# Editing a minibinder against a Roadblock/LAMTOR2 domain

The target, a Roadblock/LAMTOR2 domain-containing protein from Euthyneura: MSRPSSMLELMTWSEIIENLKSEGQLKVAVIYDLKGSKIAETSGNMLSEEDGIAVLKSLSSVHCSIYGLFFLGNKFSCMNVDRNTLIGHAGQDLFVAYQSLNFLICAIAGRSEKVSCLGIIKNFAQRLVEDATVPSLM

The starting 65-residue minibinder: MSEKRLLEIKLSVARYYTEHVYLGGGYFDVDKLDDYLTSKGANYEDKSEVWDYLFDVIDELQKQN

Folding the sequences together gives this model.
């Protein structure tokens, strides 16, 4: 991955999020600002701005590890992995959320992807923060 | 690995989740879990089975709430 940051500098937000979807083998992905507004989303995304706000609140609390997190009419069983990361599970869907200082990335993947997509999402978020062309979300 | 060995690992991981995360309010460190499984000789299929078991445990515990 000797040139990934320069490739991101040349891309629209739509291209950026679709690359993440392909790299992580995700069903959908969305990037929110820290107020819950969508910056980018893949085609077919079903996660709402209300879902983004719920995730941001859940990252500031460990209560989702007891009560779960409610999305799309379904309860996801959840774990806070660290203060910036949570994973959830419902049926054949794996939910992943990662918050940086500037944005929140949420994604749904197939259960078979397990946690492998989490590493891809974290690496992607770090590349975006390091890329000076990514707009400030403050 | 053998089914008995894998079951012992599954139970250890489930105990860690139950005590540290569910009851204790702590974080579940995914990277340390992966390192632990690798140190026990788990291949990809073994790791997949441990995660499936873990998600079943999580579903069951959080169903009570």
């Amino acid at each position: 991955m000797s040139r990934p940051s320069s490739m991101l500098e040349l891309m629209t937000w739509s291209e950026i999020i679709e690359n993440l979807k392909s790299e992580g083998q995700l069903k959908v992905a969305v990037i929110y600002d820290l107020k819950g507004s969508k910056i980018a989303e893949t085609s077919g995304n079903m996660l709402s701005e209300e879902d983004g706000i719920a995730v941001l609140k859940s990252l500031s609390s460990v209560h989702c590890s007891i009560y779960g997190l409610f999305f799309l009419g379904n309860k996801f069983s959840c774990m806070n992995v660290d203060r910036n990361t949570l994973i959830g599970h419902a049926g054949q869907d794996l939910f992943v959320a990662y918050q940086s200082l500037n944005f929140l990335i949420c994604a749904i993947a197939g259960r078979s992807e397990k946690v492998s997509c989490l590493g891809i999402i974290k690496n992607f978020a770090q590349r975006l923060v390091e890329d000076a062309t990514v707009p400030s979300l403050m | 690995m053998s089914e008995k060995r894998l079951l012992e690992i599954k139970l250890s991981v489930a105990r860690y989740y139950t005590e540290h995360v569910y009851l204790g309010g702590g974080y579940f460190d995914v990277d340390k879990l992966d390192d632990y499984l690798t140190s026990k000789g788990a291949n990809y299929e073994d790791k997949s089975e441990v995660w499936d078991y873990l998600f079943d445990v999580i579903d069951e515990l959080q169903k009570q709430n």

The site spans target strands carrying M79, I87 and H89, with R111 and K114 nearby. The binder meets it mainly through helix 3 and the loop after helix 1. All structures and binding effects here are computed, with none measured. Each mutant edits the reference, the best binder so far.

## 1. Y27H, F28Y, N65D

Binder loop residues Y27 and F28 cover target M79 through R83, while N65 touches target I66 and Y67. Do these edits make the binder stick better?

No, predicted binding worsens. No reliable pose emerges, so the responsible edit is unclear.

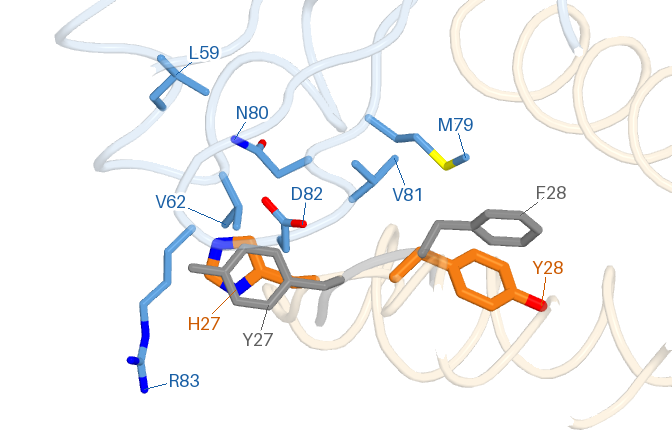
Y27H and F28Y near target M79 through R83, with old side chains gray, new ones orange and target residues blue. Here and below, any dashes link polar atoms that lie close in one sampled model; some don't hold up in repeat predictions, and the text doesn't count them.

## 2. F55L

F55, in binder helix 3, rests on target I87, H89 and L94. Is there any benefit from leucine?

Yes, a large predicted benefit, and this becomes the reference. L55 keeps H89 and L94, trading I87 for R111 and K114. Binder V30 gains target L118, and Y44 and K47 gain target V115, though some contacts elsewhere lapse. The smaller hydrophobic side chain may let helix 3 settle more snugly.

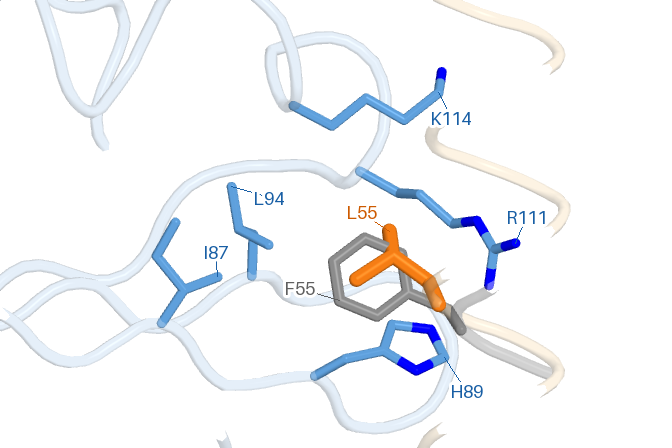
F55L with target I87, H89, L94, R111 and K114.

## 3. Y17R

Y17, in binder helix 1, lies against target M79. Briefly, what does arginine do to binding?

It greatly impairs predicted binding, leaving no dependable pose. Methionine's greasy side chain probably prefers an aromatic neighbour to a charged one.

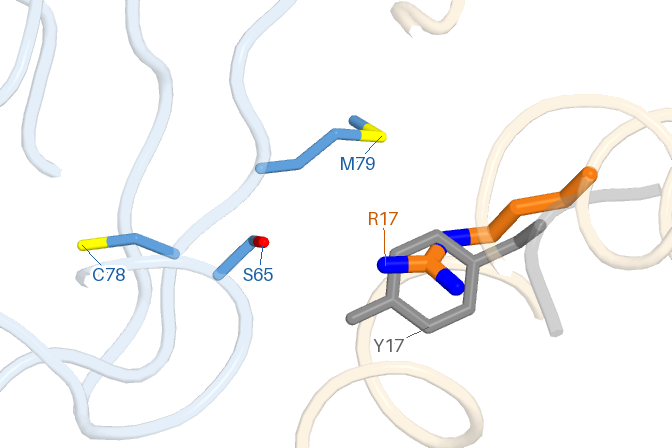
Y17R beside target S65, C78 and M79.

## 4. F28W, D29N, D31N

Binder F28 touches target M79 and pairs backbones with N80. D29 and D31 only graze target V81 and K122, respectively. This mutant and the reference bind about equally: true or false?

False; the mutant is predicted to bind far worse. W28 keeps the old contacts and both asparagines remain peripheral, so the contacts do not explain the drop.

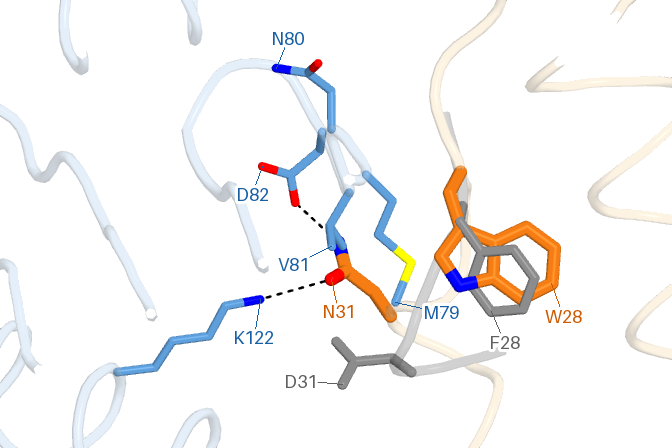
F28W and D31N near target M79, N80 and K122.

## 5. Y17P, D31E, S48R

Binder Y17 touches target M79, D31 brushes K122, and S48 in helix 3 hydrogen-bonds to K114. Is this mutant worth synthesizing for tighter binding?

No, predicted binding is much worse, with no trustworthy pose. Proline could disrupt helix 1, and arginine could repel target K114.

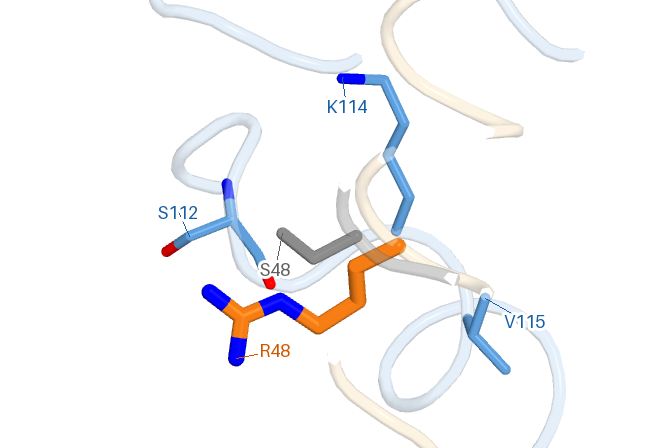
S48R near target S112, K114 and V115.

## 6. G25V, S48D, D56W

Binder loop residue G25 skims target V62, S48 hydrogen-bonds to K114, and D56 in helix 3 forms a salt bridge with R111. Would these edits strengthen the grip?

No, modelled binding falls sharply. V25 nestles against target V62 and D48 forms a salt bridge with K114, but W56 finds no lasting partner. Losing the R111 bridge may outweigh both gains.

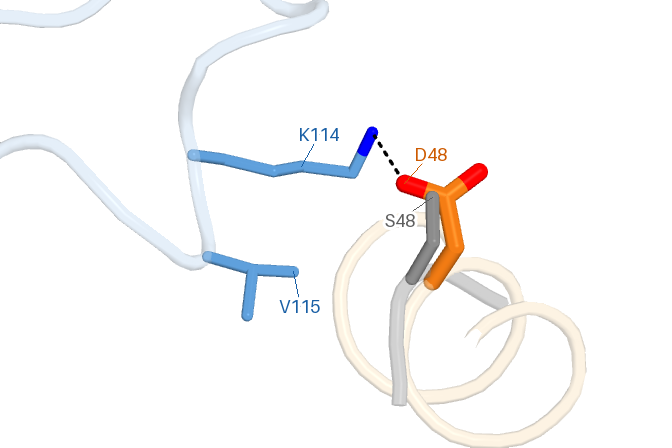
S48D beside target K114 and V115.

## 7. Y44K, W51E, N65D

In binder helix 3, Y44 touches target V115, and W51 spans M79, I87, K114 and V115. Terminal N65 touches target I66 and Y67. Any benefit here?

None; the combination is a major predicted liability, without a credible pose. Placing charges against largely hydrophobic surface is a plausible cause.

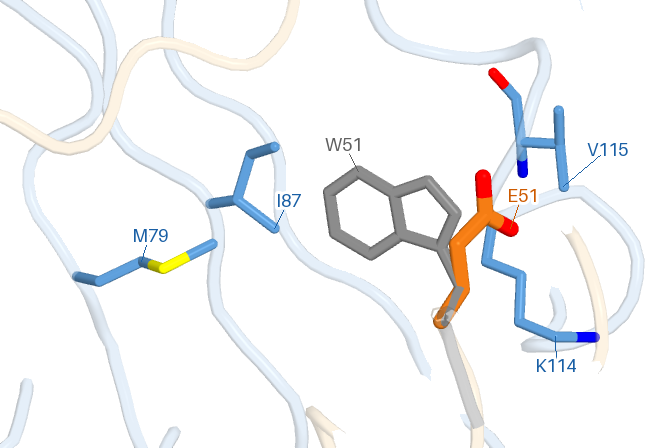
W51E laid onto the earlier design's pose, with target M79, I87, K114 and V115.

## 8. Y22W, Y27S, Y44W

Binder Y22, in helix 1, grazes target S65, while Y27 covers N80 through R83 and Y44 meets V115. In brief, how does binding respond?

It is predicted to suffer badly, and placement becomes uncertain. Serine may leave the target surface uncovered, or the tryptophans may crowd their neighbours.

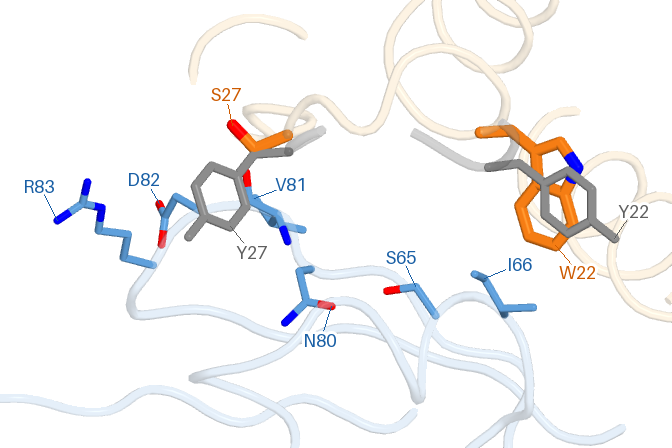
Y27S and Y22W near target S65, I66 and N80 through R83.

## 9. Y17E

Binder Y17 sits against target M79. True or false: glutamate here binds about as well?

False; predicted binding is far weaker, with no convincing pose. Both charges now fare poorly, suggesting that the uncharged ring matters.

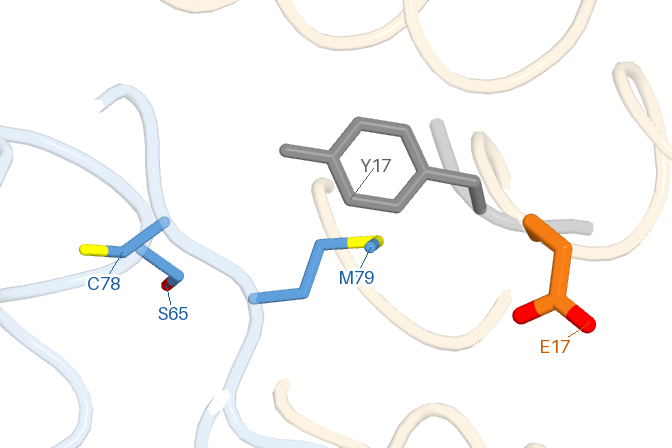
Y17E beside target S65, C78 and M79.

## 10. D31E

D31, in binder helix 2, makes only glancing contact with target K122. Is the longer acid worth making for tighter binding?

Probably not; predicted binding looks unchanged, and the reference stays. E31 forms a salt bridge with K122, but an ion pair at the rim may add little in competition with water.

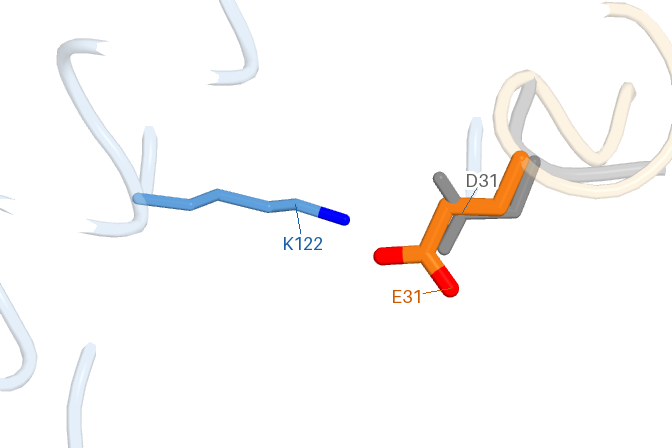
D31E with target K122.

## 11. V30T, E49A, V57T

V30, in binder helix 2, contacts target V81 and L118. E49 and V57 in helix 3 have no persistent target partners. Does this mutant stick better?

Yes, predicted binding improves, and all three edits enter the reference. T30 keeps only V81, while A49 and T57 still lack partners. The contacts do not explain the gain, and no single edit can claim it.

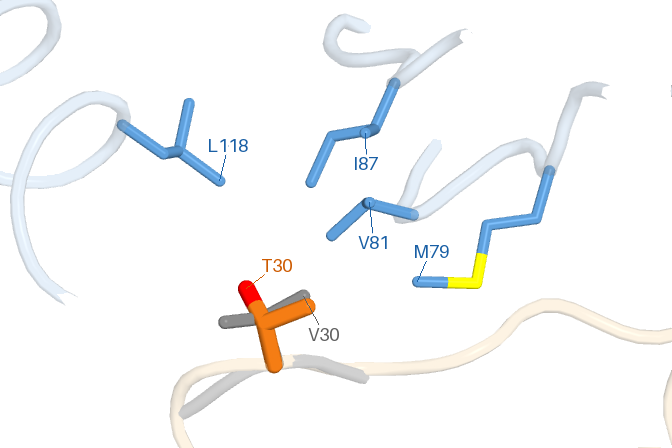
V30T near target M79, V81, I87 and L118.

## 12. Y17V, G26M, D52S

Binder Y17 meets target M79, loop residue G26 brushes N80, and D52 in helix 3 forms salt bridges with R111 and K114. Do these edits offer any benefit?

None; they carry a heavy predicted cost and yield no reliable pose. Losing the ring, the flexible glycine or the acid could each contribute.

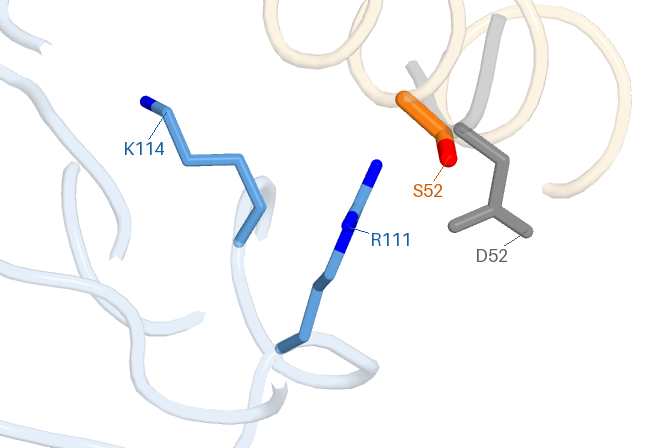
D52S with target R111 and K114.

## 13. S48D, D52Y, L55W

Binder S48 hydrogen-bonds to target K114, D52 pairs with R111 and K114, and L55 touches both plus H89 and L94. Briefly, what happens to binding?

The edits impair it in the prediction. D48 hardly reaches target K114, Y52 leans on R111 without a salt bridge, and W55 shifts toward M79 and I87. Binder Y44 and K47 lose target V115, so added bulk may displace helix 3.

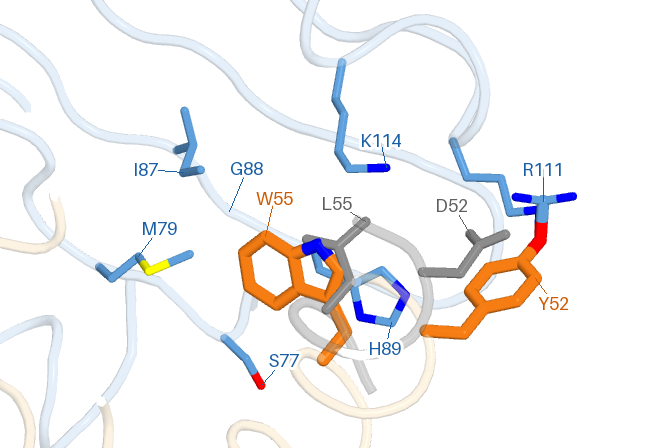
L55W and D52Y near target M79, I87, H89, R111 and K114.

## 14. Y27F, D52Q, L55N

Binder Y27 covers target N80 through R83, D52 pairs with R111 and K114, and L55 lies against H89 and L94. The mutant matches the reference: true or false?

False; computed binding is far worse and the pose unresolved. The amides remove a charge and a hydrophobic contact, plausible costs that cannot be separated from the lost hydroxyl.

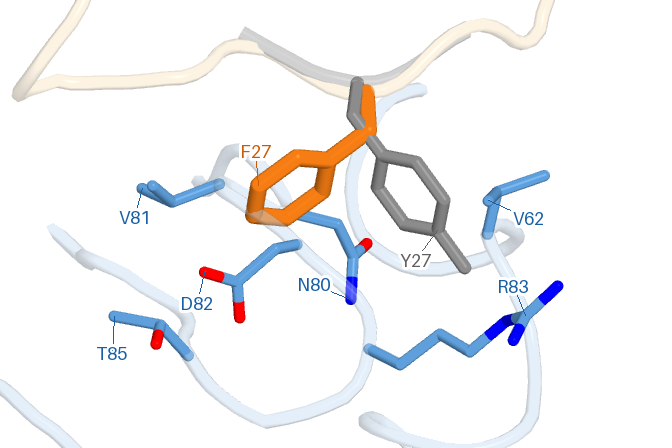
Y27F laid onto the earlier design's pose, near target V62 and N80 through R83.

## 15. D56W

Binder D56 forms a salt bridge with target R111. Is tryptophan alone worth synthesizing?

No, predicted binding drops steeply. W56 makes no stable target contact, and binder D52 loses its backbone hydrogen bond to R111. The acid probably helps hold that arginine in place, and its replacement could account for mutant 6.

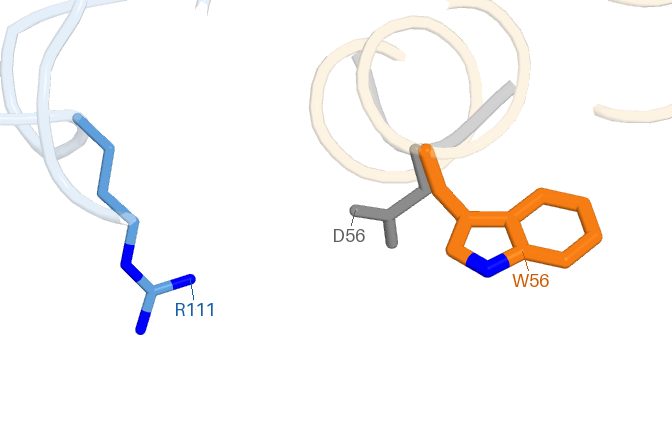
D56W beside target R111.

## 16. F28G, W51Y, D52Q

Binder F28 and W51 both touch target M79, W51 also reaches I87, K114 and V115, and D52 pairs with R111 and K114. Would these edits tighten binding?

No, it is predicted to weaken greatly, with no dependable placement. Reduced hydrophobic cover and lost salt bridges may both contribute.

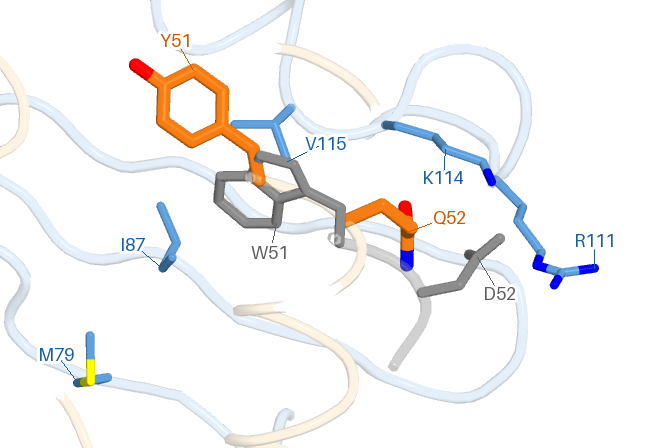
W51Y and D52Q with target M79, I87, R111, K114 and V115.

## 17. D29S

Binder loop residue D29 just brushes target V81. Is there any benefit from serine?

Yes, a predicted benefit, making this the reference. S29 only grazes target V81 and D82, but binder F28 gains a backbone hydrogen bond to D82, T30 reaches L118, and Y27 trades V81 for V62. A small neutral residue may let the loop settle beside acidic D82. Neutral asparagine appeared in a weaker mutant, though alongside other edits.

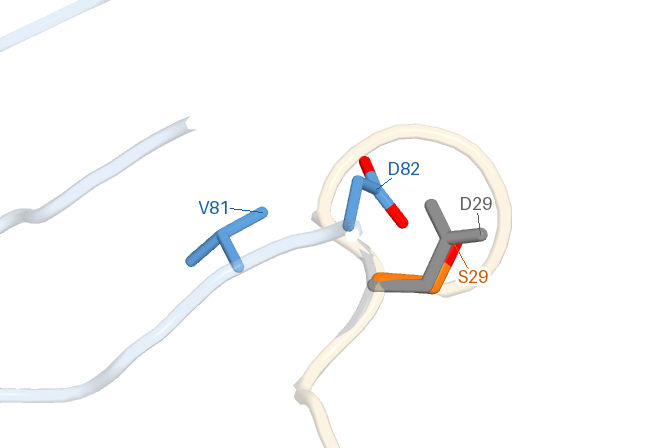
D29S beside target V81 and D82.

## What the target wants

The best design carries F55L, V30T, E49A, V57T and D29S, and is predicted to bind far better than the start: MSEKRLLEIKLSVARYYTEHVYLGGGYFSTDKLDDYLTSKGANYEDKSAVWDYLLDTIDELQKQN

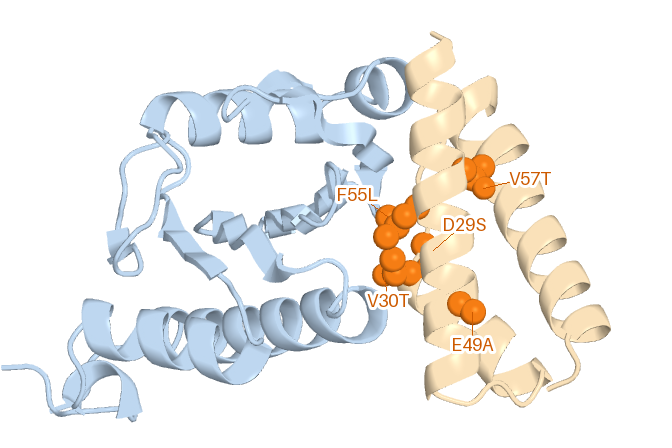
The final complex, with target pale blue, binder pale orange and changed side chains as orange spheres.

The predictions favor aromatic cover around target M79 from binder Y17, F28 and W51, with Y27 along the neighbouring target loop. They also favor acids at binder 52 and 56 facing target R111, with D52 reaching K114 too. Of these positions, only 17 and 56 were edited alone.

Single edits support leucine over phenylalanine at binder 55, against target H89 and L94, and serine over aspartate at 29. Binder I58, D59 and Q62 engage target S77 and its surroundings but remain untested.

The predictions argue against charge at binder 17 and tryptophan at 56, and less directly against stripping the aromatic cover or enlarging 55. Lengthening the acid at 31 brings no predicted gain.